The target was a nucleoside-diphosphate kinase from an unclassified member of the Bacillota, and the binder was a nanobody; residues in each are numbered sequentially along the chain shown.

Target: MASRTFIMLKPDAIEKSLENEILAFFKDYGIEVVRWKTVTVDEPLIMSHYQEIIDRLNLPDFPNRIRAYFVGKTVRIFEMESKENNVVAKVRELIGTTDPSKAGADTIRGKYSNDSMELAKQQERLVHNLIHASDSDENAYKEIELWFK

Starting nanobody: DVQLVESGGGLVQAGGSLRVSCAASGRTLFIEQEGWFRQAPGKEREFVAAILYGLRYTYYADSVKGRFTISRDSAKNTVYLQMNSLKPEDTAVYYCAASLYGNRKLLGKAGGYDYWGQGTQVTVSS

Folding the sequences together gives this model.
């Protein structure tokens, strides 16, 4: 059975019109789109998406930074598929590290984002790192259900 | 909501060409796929062609490959179907369709589309 994962092109990727470049990056590795949708993000949806991270970090300003980055903005969501078993791990490898300034030049974040965690901290915001990908098979299932419901 | 209006149908001789158009209005930013279907009298509606909005991917029924081309003009929110080498078998009412959801398995199926135009008649004479 083909393996599945969830990705979301974040507002910065949409504003830079990077959709085709990013999806072509995955297609080169046999990772293909199954379902897709354009979404205007509302607060309940994005808070549900981030709830485990919000609870774990327990940082007073983190939810506000999520609102600033996402609420009212346009994202594109994708259910992705590969014939190989480890698509979740492979997609995360291809997107690179959370901090684009430390991501390899052959990753999506390293190639297309000019932001950094240091700059984001100075500006008191989330880092603009283009893309979210599920971190486990369990979360891929949950995120697909949440965003495509 | 999305509204779709077809135009450009008519009568054409076999071997000829015709272009039909589908103008979209309403929530067009959220359209993920658009397609053309056709229906001859007494037959079920059949898939002709689809284009994935923003992905530059096109898909065709086997019966029209090489003869028909689907394209999109983003500035006009209009999808075109250029039909060349027309045959009497191409005679039908042509419907454009759109969906706010992309699903690769449903690109060629009417169930993959939520919004439909009123149709435009194409008649290919012998």

Every structure and every verdict on binding given here was computed, and none was measured at the bench.

The first variant carried a single swap, Gln33Trp, in the first binding loop (CDR1) of the nanobody. It was predicted to bind worse than the parent, which was kept. Neither glutamine nor tryptophan could be placed against the target with confidence, so the contacts offered no explanation. The swap exchanged a polar side chain for a much larger, mostly hydrophobic one, and that added bulk may have been unwelcome.

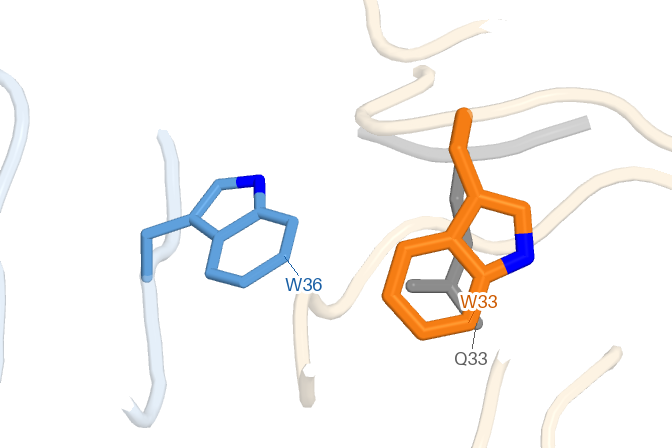
Close-up of the Gln33Trp swap, with the old glutamine in gray, the new tryptophan in orange and the target's Trp36 in blue. Throughout, dashed lines are the polar contacts of just the one model drawn; some don't hold up in repeat predictions, and the text doesn't count them.

One position earlier in CDR1, the next variant made the swap Glu32Lys. It underperformed the parent in silico, and the parent stayed in place. No reliable contact was modelled for either side chain. The swap did reverse the charge, from acidic to basic, and a plausible inference is that this part of the nanobody was better served by a negative charge.

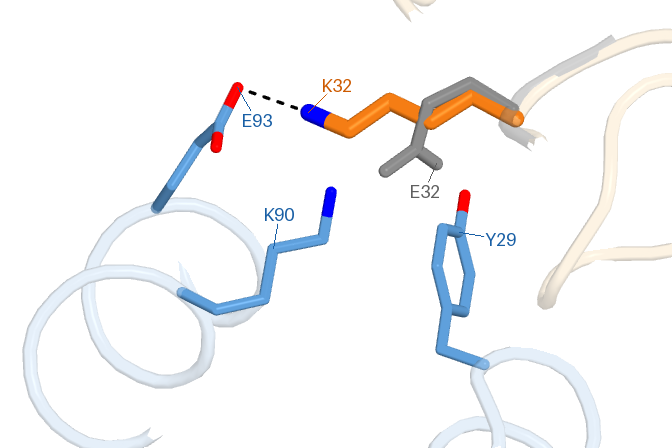
Close-up of the Glu32Lys swap, with the old binder laid onto the new pose and the target's Tyr29, Lys90 and Glu93 drawn.

Glu32Tyr was then tried at the same CDR1 position. This variant also came out behind in the prediction, leaving the parent unchanged. Tyrosine is polar at its tip but normally uncharged, so the acidic group was again lost, this time without a basic one taking its place. That fitted the idea that the negative charge itself mattered, although neither residue had a dependable modelled position.

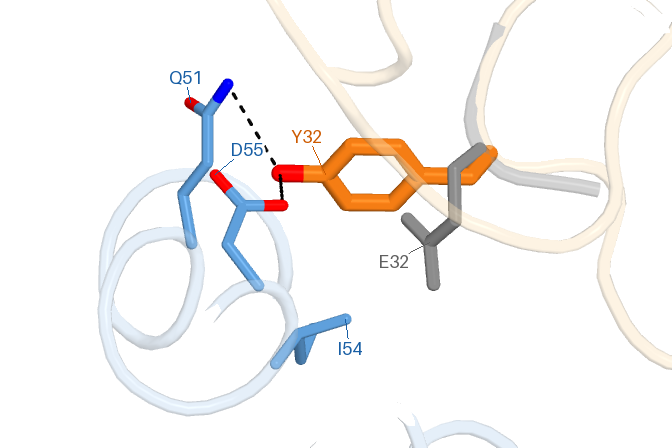
Close-up of the Glu32Tyr swap, with the old binder laid onto the new pose and the target's Gln51, Ile54 and Asp55 drawn.

Attention moved to the third binding loop (CDR3), where one variant carried Gly102Thr. It was predicted to bind more weakly than the parent and was not carried forward. The model gave no trustworthy contacts before or after. Glycine has no side chain beyond a hydrogen, and threonine is branched close to the backbone, so the swap probably cost the loop some freedom or space.

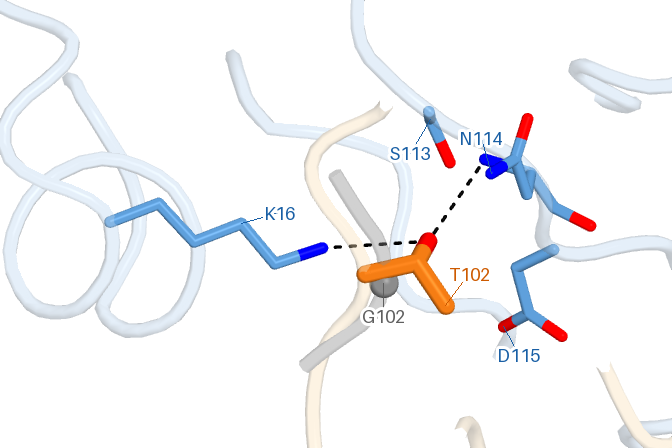
Close-up of the Gly102Thr swap, with the old binder laid onto the new pose and the target's Lys16, Ser113, Asn114 and Asp115 drawn.

Two swaps were then combined: Gly54Asn in the second binding loop (CDR2) and Gly102Ser in CDR3. Together they were predicted to be harmful, and the parent was retained. Each replaced a glycine with a small polar residue, and none of the four residues could be positioned confidently. The pair could not show which swap was responsible, though serine at 102, like threonine, put a side chain where there had been none.

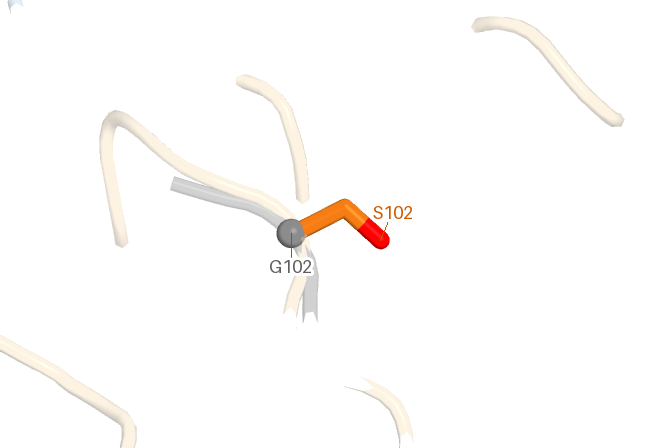
Close-up of the Gly102Ser swap, with the old binder laid onto the new pose and no target residue close enough to be drawn.

Another pair joined Phe30Ile in CDR1 to Gly54Glu in CDR2. The double variant came out behind the parent in the prediction, so neither swap was kept. One removed an aromatic ring while staying hydrophobic; the other introduced a negative charge at a glycine. Without a confident pose on either side of the comparison, the contacts could not divide the blame.

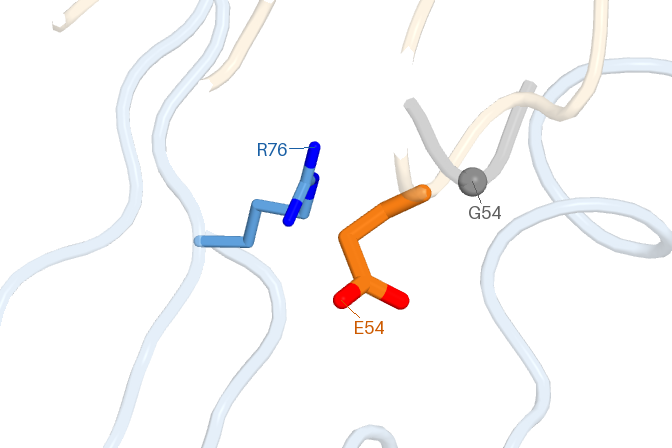
Close-up of the Gly54Glu swap, with the target's Arg76 drawn.

Phe30Ile was next tested alone. It was predicted to be harmless, ranking about level with the parent, which nevertheless remained the reference. One hydrophobic side chain had replaced another, which may be why so little changed, though no firm contact was modelled for either. The result also bore on the previous pair: suspicion shifted toward Gly54Glu, or toward the combination, rather than Phe30Ile by itself.

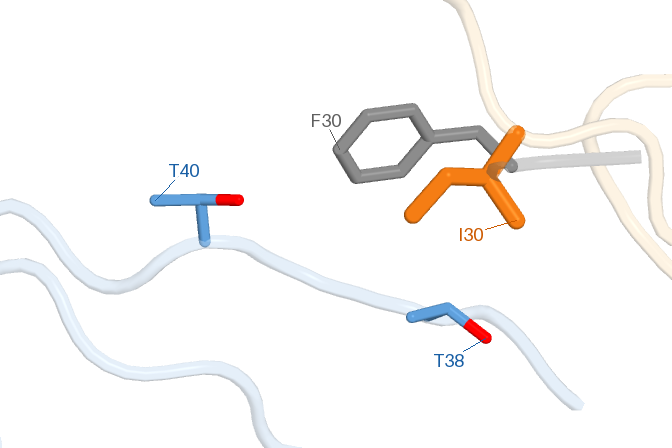
Close-up of the Phe30Ile swap, with the target's Thr38 and Thr40 drawn.

Neighboring CDR3 positions changed together in the variant with Gly102His and Asn103Tyr. It was predicted to bind worse, and the parent stood. Both swaps brought in larger, ring-bearing side chains, and no dependable contacts were seen for the old or the new residues. The effect could not be assigned to one of them, but added bulk at position 102 had again coincided with a weaker prediction.

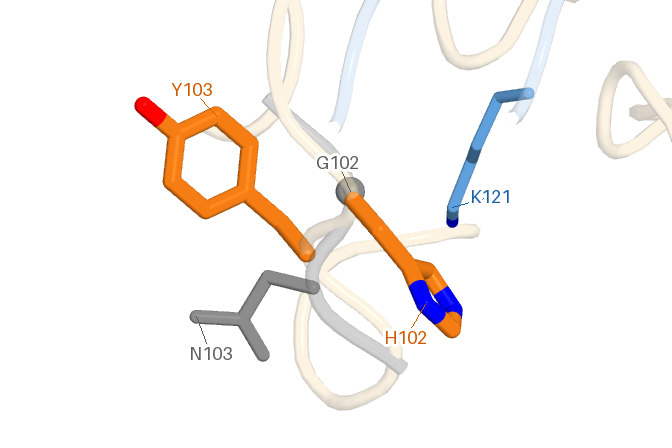
Close-up of the Gly102His and Asn103Tyr swaps, with the old binder laid onto the new pose and the target's Lys121 drawn.

Position 32 in CDR1 was revisited with Glu32Leu. The variant underperformed in silico, and glutamate was kept. Leucine is close to glutamate in size but has no charge and no hydrogen-bonding group in its side chain. Basic, aromatic and aliphatic replacements had now all been predicted to weaken binding, and what they shared was loss of the acid. The contacts themselves were still unresolved.

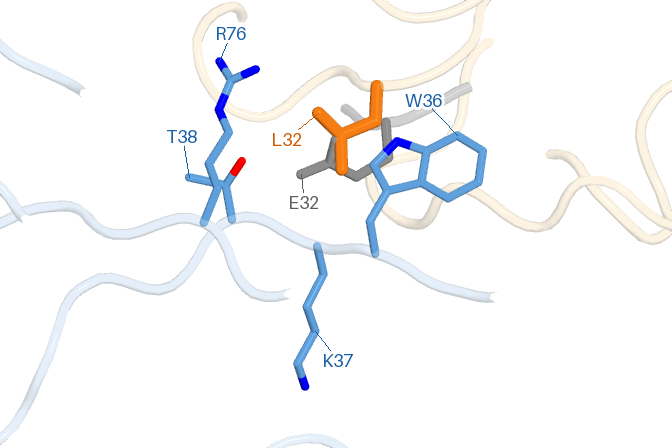
Close-up of the Glu32Leu swap, with the target's Trp36, Lys37, Thr38 and Arg76 drawn.

The next variant carried Leu29Phe, also in CDR1. It outperformed the parent in silico and became the new parent. Leu29 had no confidently modelled contact, whereas Phe29 was placed against Thr38 and Thr74, two residues in the target's strands. The broader aromatic face probably covered the threonines' methyl groups better than leucine had.

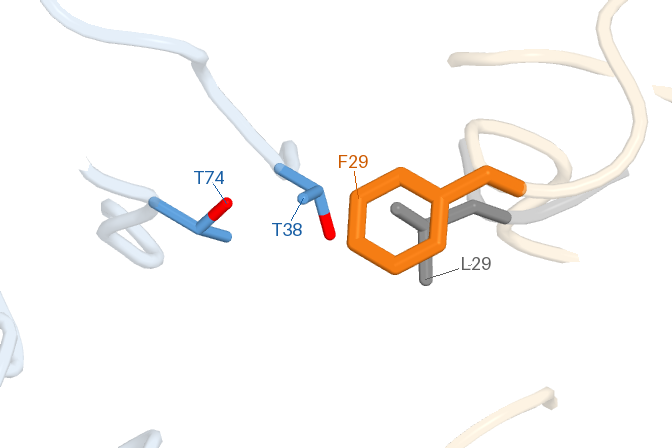
Close-up of the Leu29Phe swap, with the target's Thr38 and Thr74 drawn.

With Phe29 in the parent, Tyr57Lys was tried in CDR2. It was predicted to bind more weakly and was set aside. Tyr57 had only grazed the target's Lys27, and the lysine that replaced it had no reliable position. Bringing a positive charge toward another lysine was likely unfavorable, although the original contact was too slight to account for much on its own.

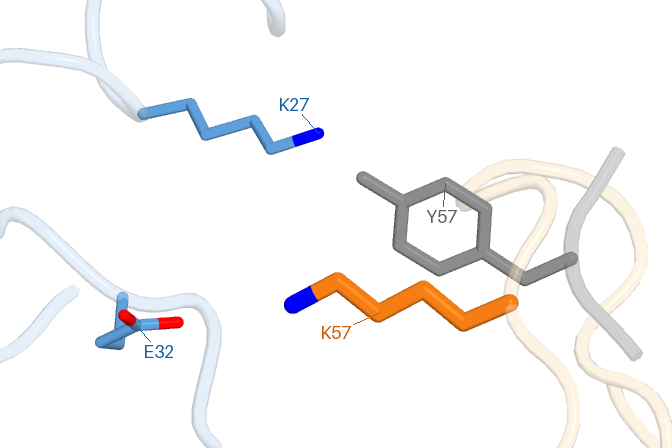
Close-up of the Tyr57Lys swap, with the target's Lys27 and Glu32 drawn.

A further double variant paired Gly54Leu in CDR2 with Tyr101Ile in CDR3. It came out far ahead in the prediction, and both swaps were carried forward. Gly54 had made only marginal contact with the target's Glu19, Asn20 and Arg76; Leu54 lay against Glu19, Leu23, Trp36 and Phe78. Ile101 kept Tyr101's contacts with Arg35 and Lys37 and added Phe148. Elsewhere, the nanobody's Glu32 gained a hydrogen bond to Trp36 and its Lys105 a salt bridge with Glu81, while Leu55 lost its packing on Trp36 and Arg56 its packing on Asn20. Greater hydrophobic contact probably contributed, but the separate shares of the two swaps remained unknown.

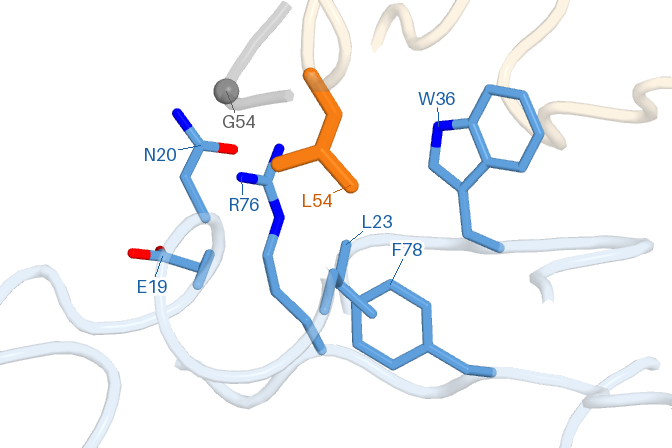
Close-up of the Gly54Leu swap, with the target's Glu19, Asn20, Leu23, Trp36, Arg76 and Phe78 drawn.

Phe29Tyr in CDR1 and Leu100Gly in CDR3 were then introduced together. This variant was predicted to bind far worse than the parent, which was kept. In the parent, Phe29 sat against Thr38 and Thr74, and Leu100 lightly touched Trp36 and Lys37; after the swaps, neither position had a confident placement. Cutting leucine back to glycine removed hydrophobic surface, a likely cost, but how much of the drop came from the tyrosine could not be separated.

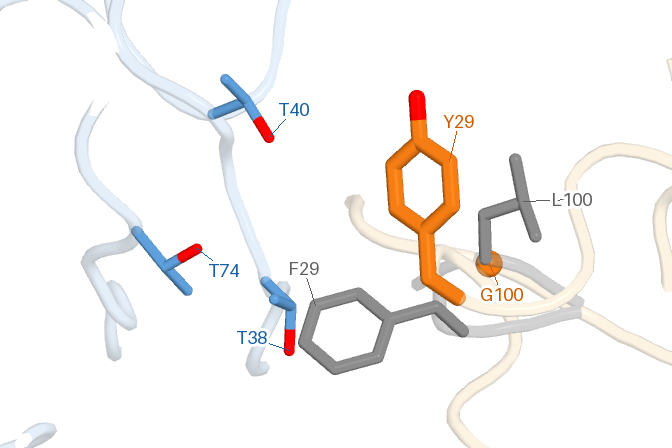
Close-up of the Phe29Tyr and Leu100Gly swaps, with the variant laid onto the parent's pose and the target's Thr38, Thr40 and Thr74 drawn.

Another pair combined Leu52Trp in CDR2 with Gly102Arg in CDR3. It fell far behind in the prediction, and the parent was retained. Leu52 had packed on the target's Trp36, and the backbone of Gly102 had formed a hydrogen bond with the backbone of that same residue. Neither contact survived in a confident pose. Two bulky side chains were probably too much to fit around Trp36, though the test did not show whether one alone would have been enough.

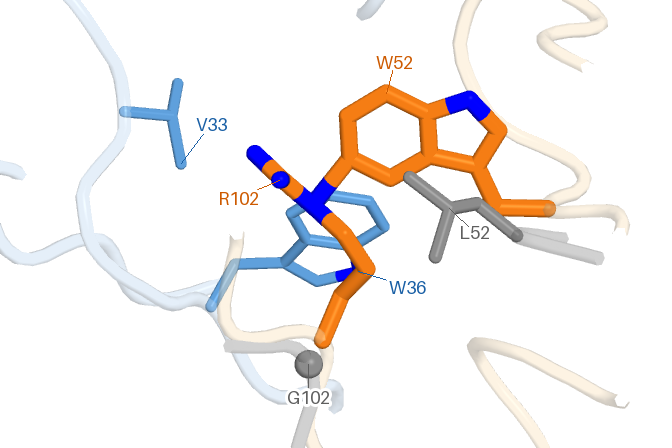
Close-up of the Leu52Trp and Gly102Arg swaps, with the target's Val33 and Trp36 drawn.

Position 52 was then taken in the other direction, with Leu52Ala. The variant was predicted to bind better than the parent and replaced it. Ala52 still packed on the target's Trp36 despite its smaller side chain, while the nanobody's Leu55 gained contacts with Val33 and Trp36. A reasonable inference is that trimming residue 52 made room for Leu55 to settle closer.

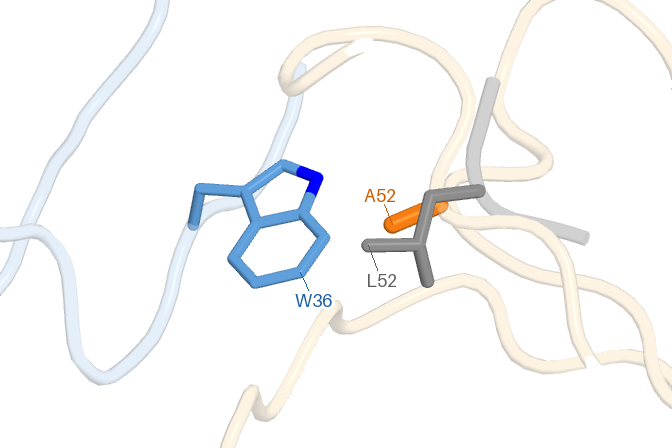
Close-up of the Leu52Ala swap, with the target's Trp36 drawn.

In CDR3, the next variant made the swap Arg104Val. It was predicted to be harmless, about equal to the parent, and was not adopted. The side chain of Arg104 had formed a hydrogen bond to the backbone of Val33 and a salt bridge with Glu81. Valine lost both but packed on Val34 and Trp36, and the backbone hydrogen bond between residue 104 and Val34 was preserved. The new hydrophobic contact may have offset the lost polar ones.

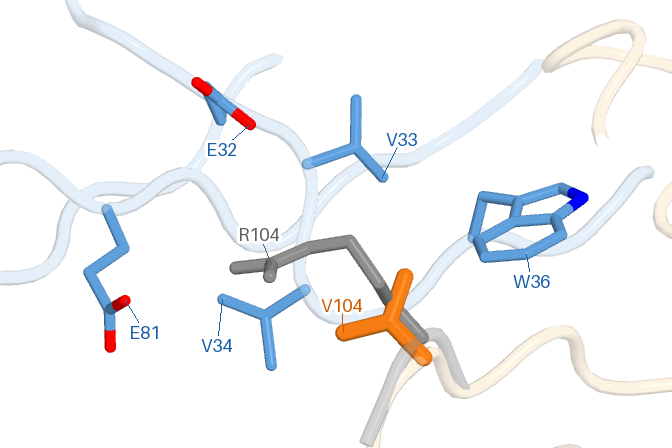
Close-up of the Arg104Val swap, with the target's Glu32, Val33, Val34, Trp36 and Glu81 drawn.

Arg104Val was tried again, now alongside Lys105Arg. The pair also ranked about level with the parent in the prediction, and the parent remained. Val104 showed the same exchange of contacts as before. Arg105 kept what Lys105 had: a salt bridge with the target's Glu81 and an uneasy closeness to the like-charged Arg4. Since both residues are basic, the small net effect was unsurprising.

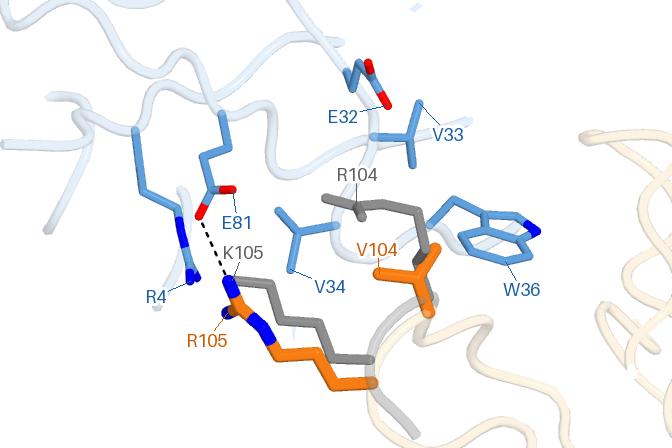
Close-up of the Arg104Val and Lys105Arg swaps, with the target's Arg4, Glu32, Val33, Val34, Trp36 and Glu81 drawn.

Gly102Tyr then tested an aromatic side chain at the CDR3 glycine. It was predicted to bind worse, so glycine stayed. Tyr102 actually gained packing on Val34, Arg35 and Trp36 and kept the backbone hydrogen bond with Trp36. Around it, however, Arg104 lost its hydrogen bond to the backbone of Val33 and came near the like-charged Arg4, Lys105 lost its salt bridge with Glu81, and Leu55 exchanged Val33 for Leu23. The large ring probably displaced neighbors whose contacts were worth more than its own.

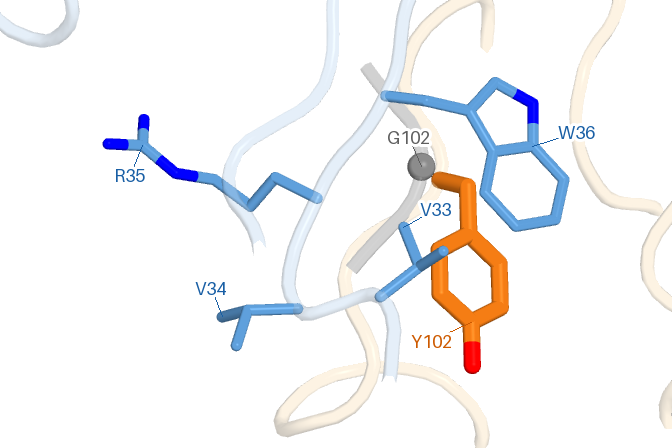
Close-up of the Gly102Tyr swap, with the target's Val33, Val34, Arg35 and Trp36 drawn.

The best design overall was therefore the parent carrying Leu29Phe, Leu52Ala, Gly54Leu and Tyr101Ile, which was predicted to bind far better than the starting nanobody and had a confidently modelled interface.

Final nanobody: DVQLVESGGGLVQAGGSLRVSCAASGRTFFIEQEGWFRQAPGKEREFVAAIAYLLRYTYYADSVKGRFTISRDSAKNTVYLQMNSLKPEDTAVYYCAASLIGNRKLLGKAGGYDYWGQGTQVTVSS

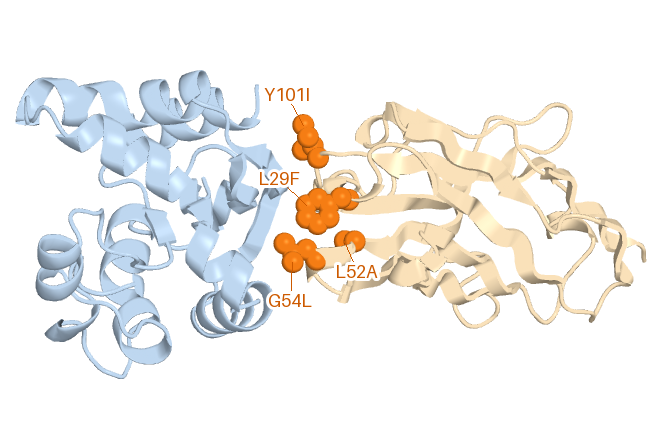
The whole final complex, with the target in pale blue, the binder in pale orange and the side chains that differ from the start shown as orange spheres.

For this target, the predictions favored a binder that covered the strand residues around Trp36 with hydrophobic side chains and placed charges at the edges. In CDR1, they favored phenylalanine at 29, against Thr38 and Thr74, and glutamate at 32, which in the final model hydrogen-bonded to Trp36 and Thr38 and formed a salt bridge with Arg76. Position 30 accepted phenylalanine or isoleucine, though that comparison predated any confident pose.

In CDR2, the predictions favored a small residue at 52, leaving Leu55 free to reach Val33 and Trp36, and leucine at 54, against Leu23, Trp36 and Phe78. The case for Leu54 was tied to Ile101 in CDR3, which packed on Lys37 and Phe148, because the two arrived together. Tyrosine was preferred to lysine at 57.

In CDR3, glycine was favored at 102: every variant that replaced it fell behind, including the two that changed nothing else. Position 104 tolerated arginine or valine, and a basic residue at 105 suited Glu81. The predictions advised against losing the acid at 32 and adding bulk at 102. They also gave reason for caution, from paired swaps only, about tryptophan at 52, polar or acidic residues at 54 and the loss of leucine at 100.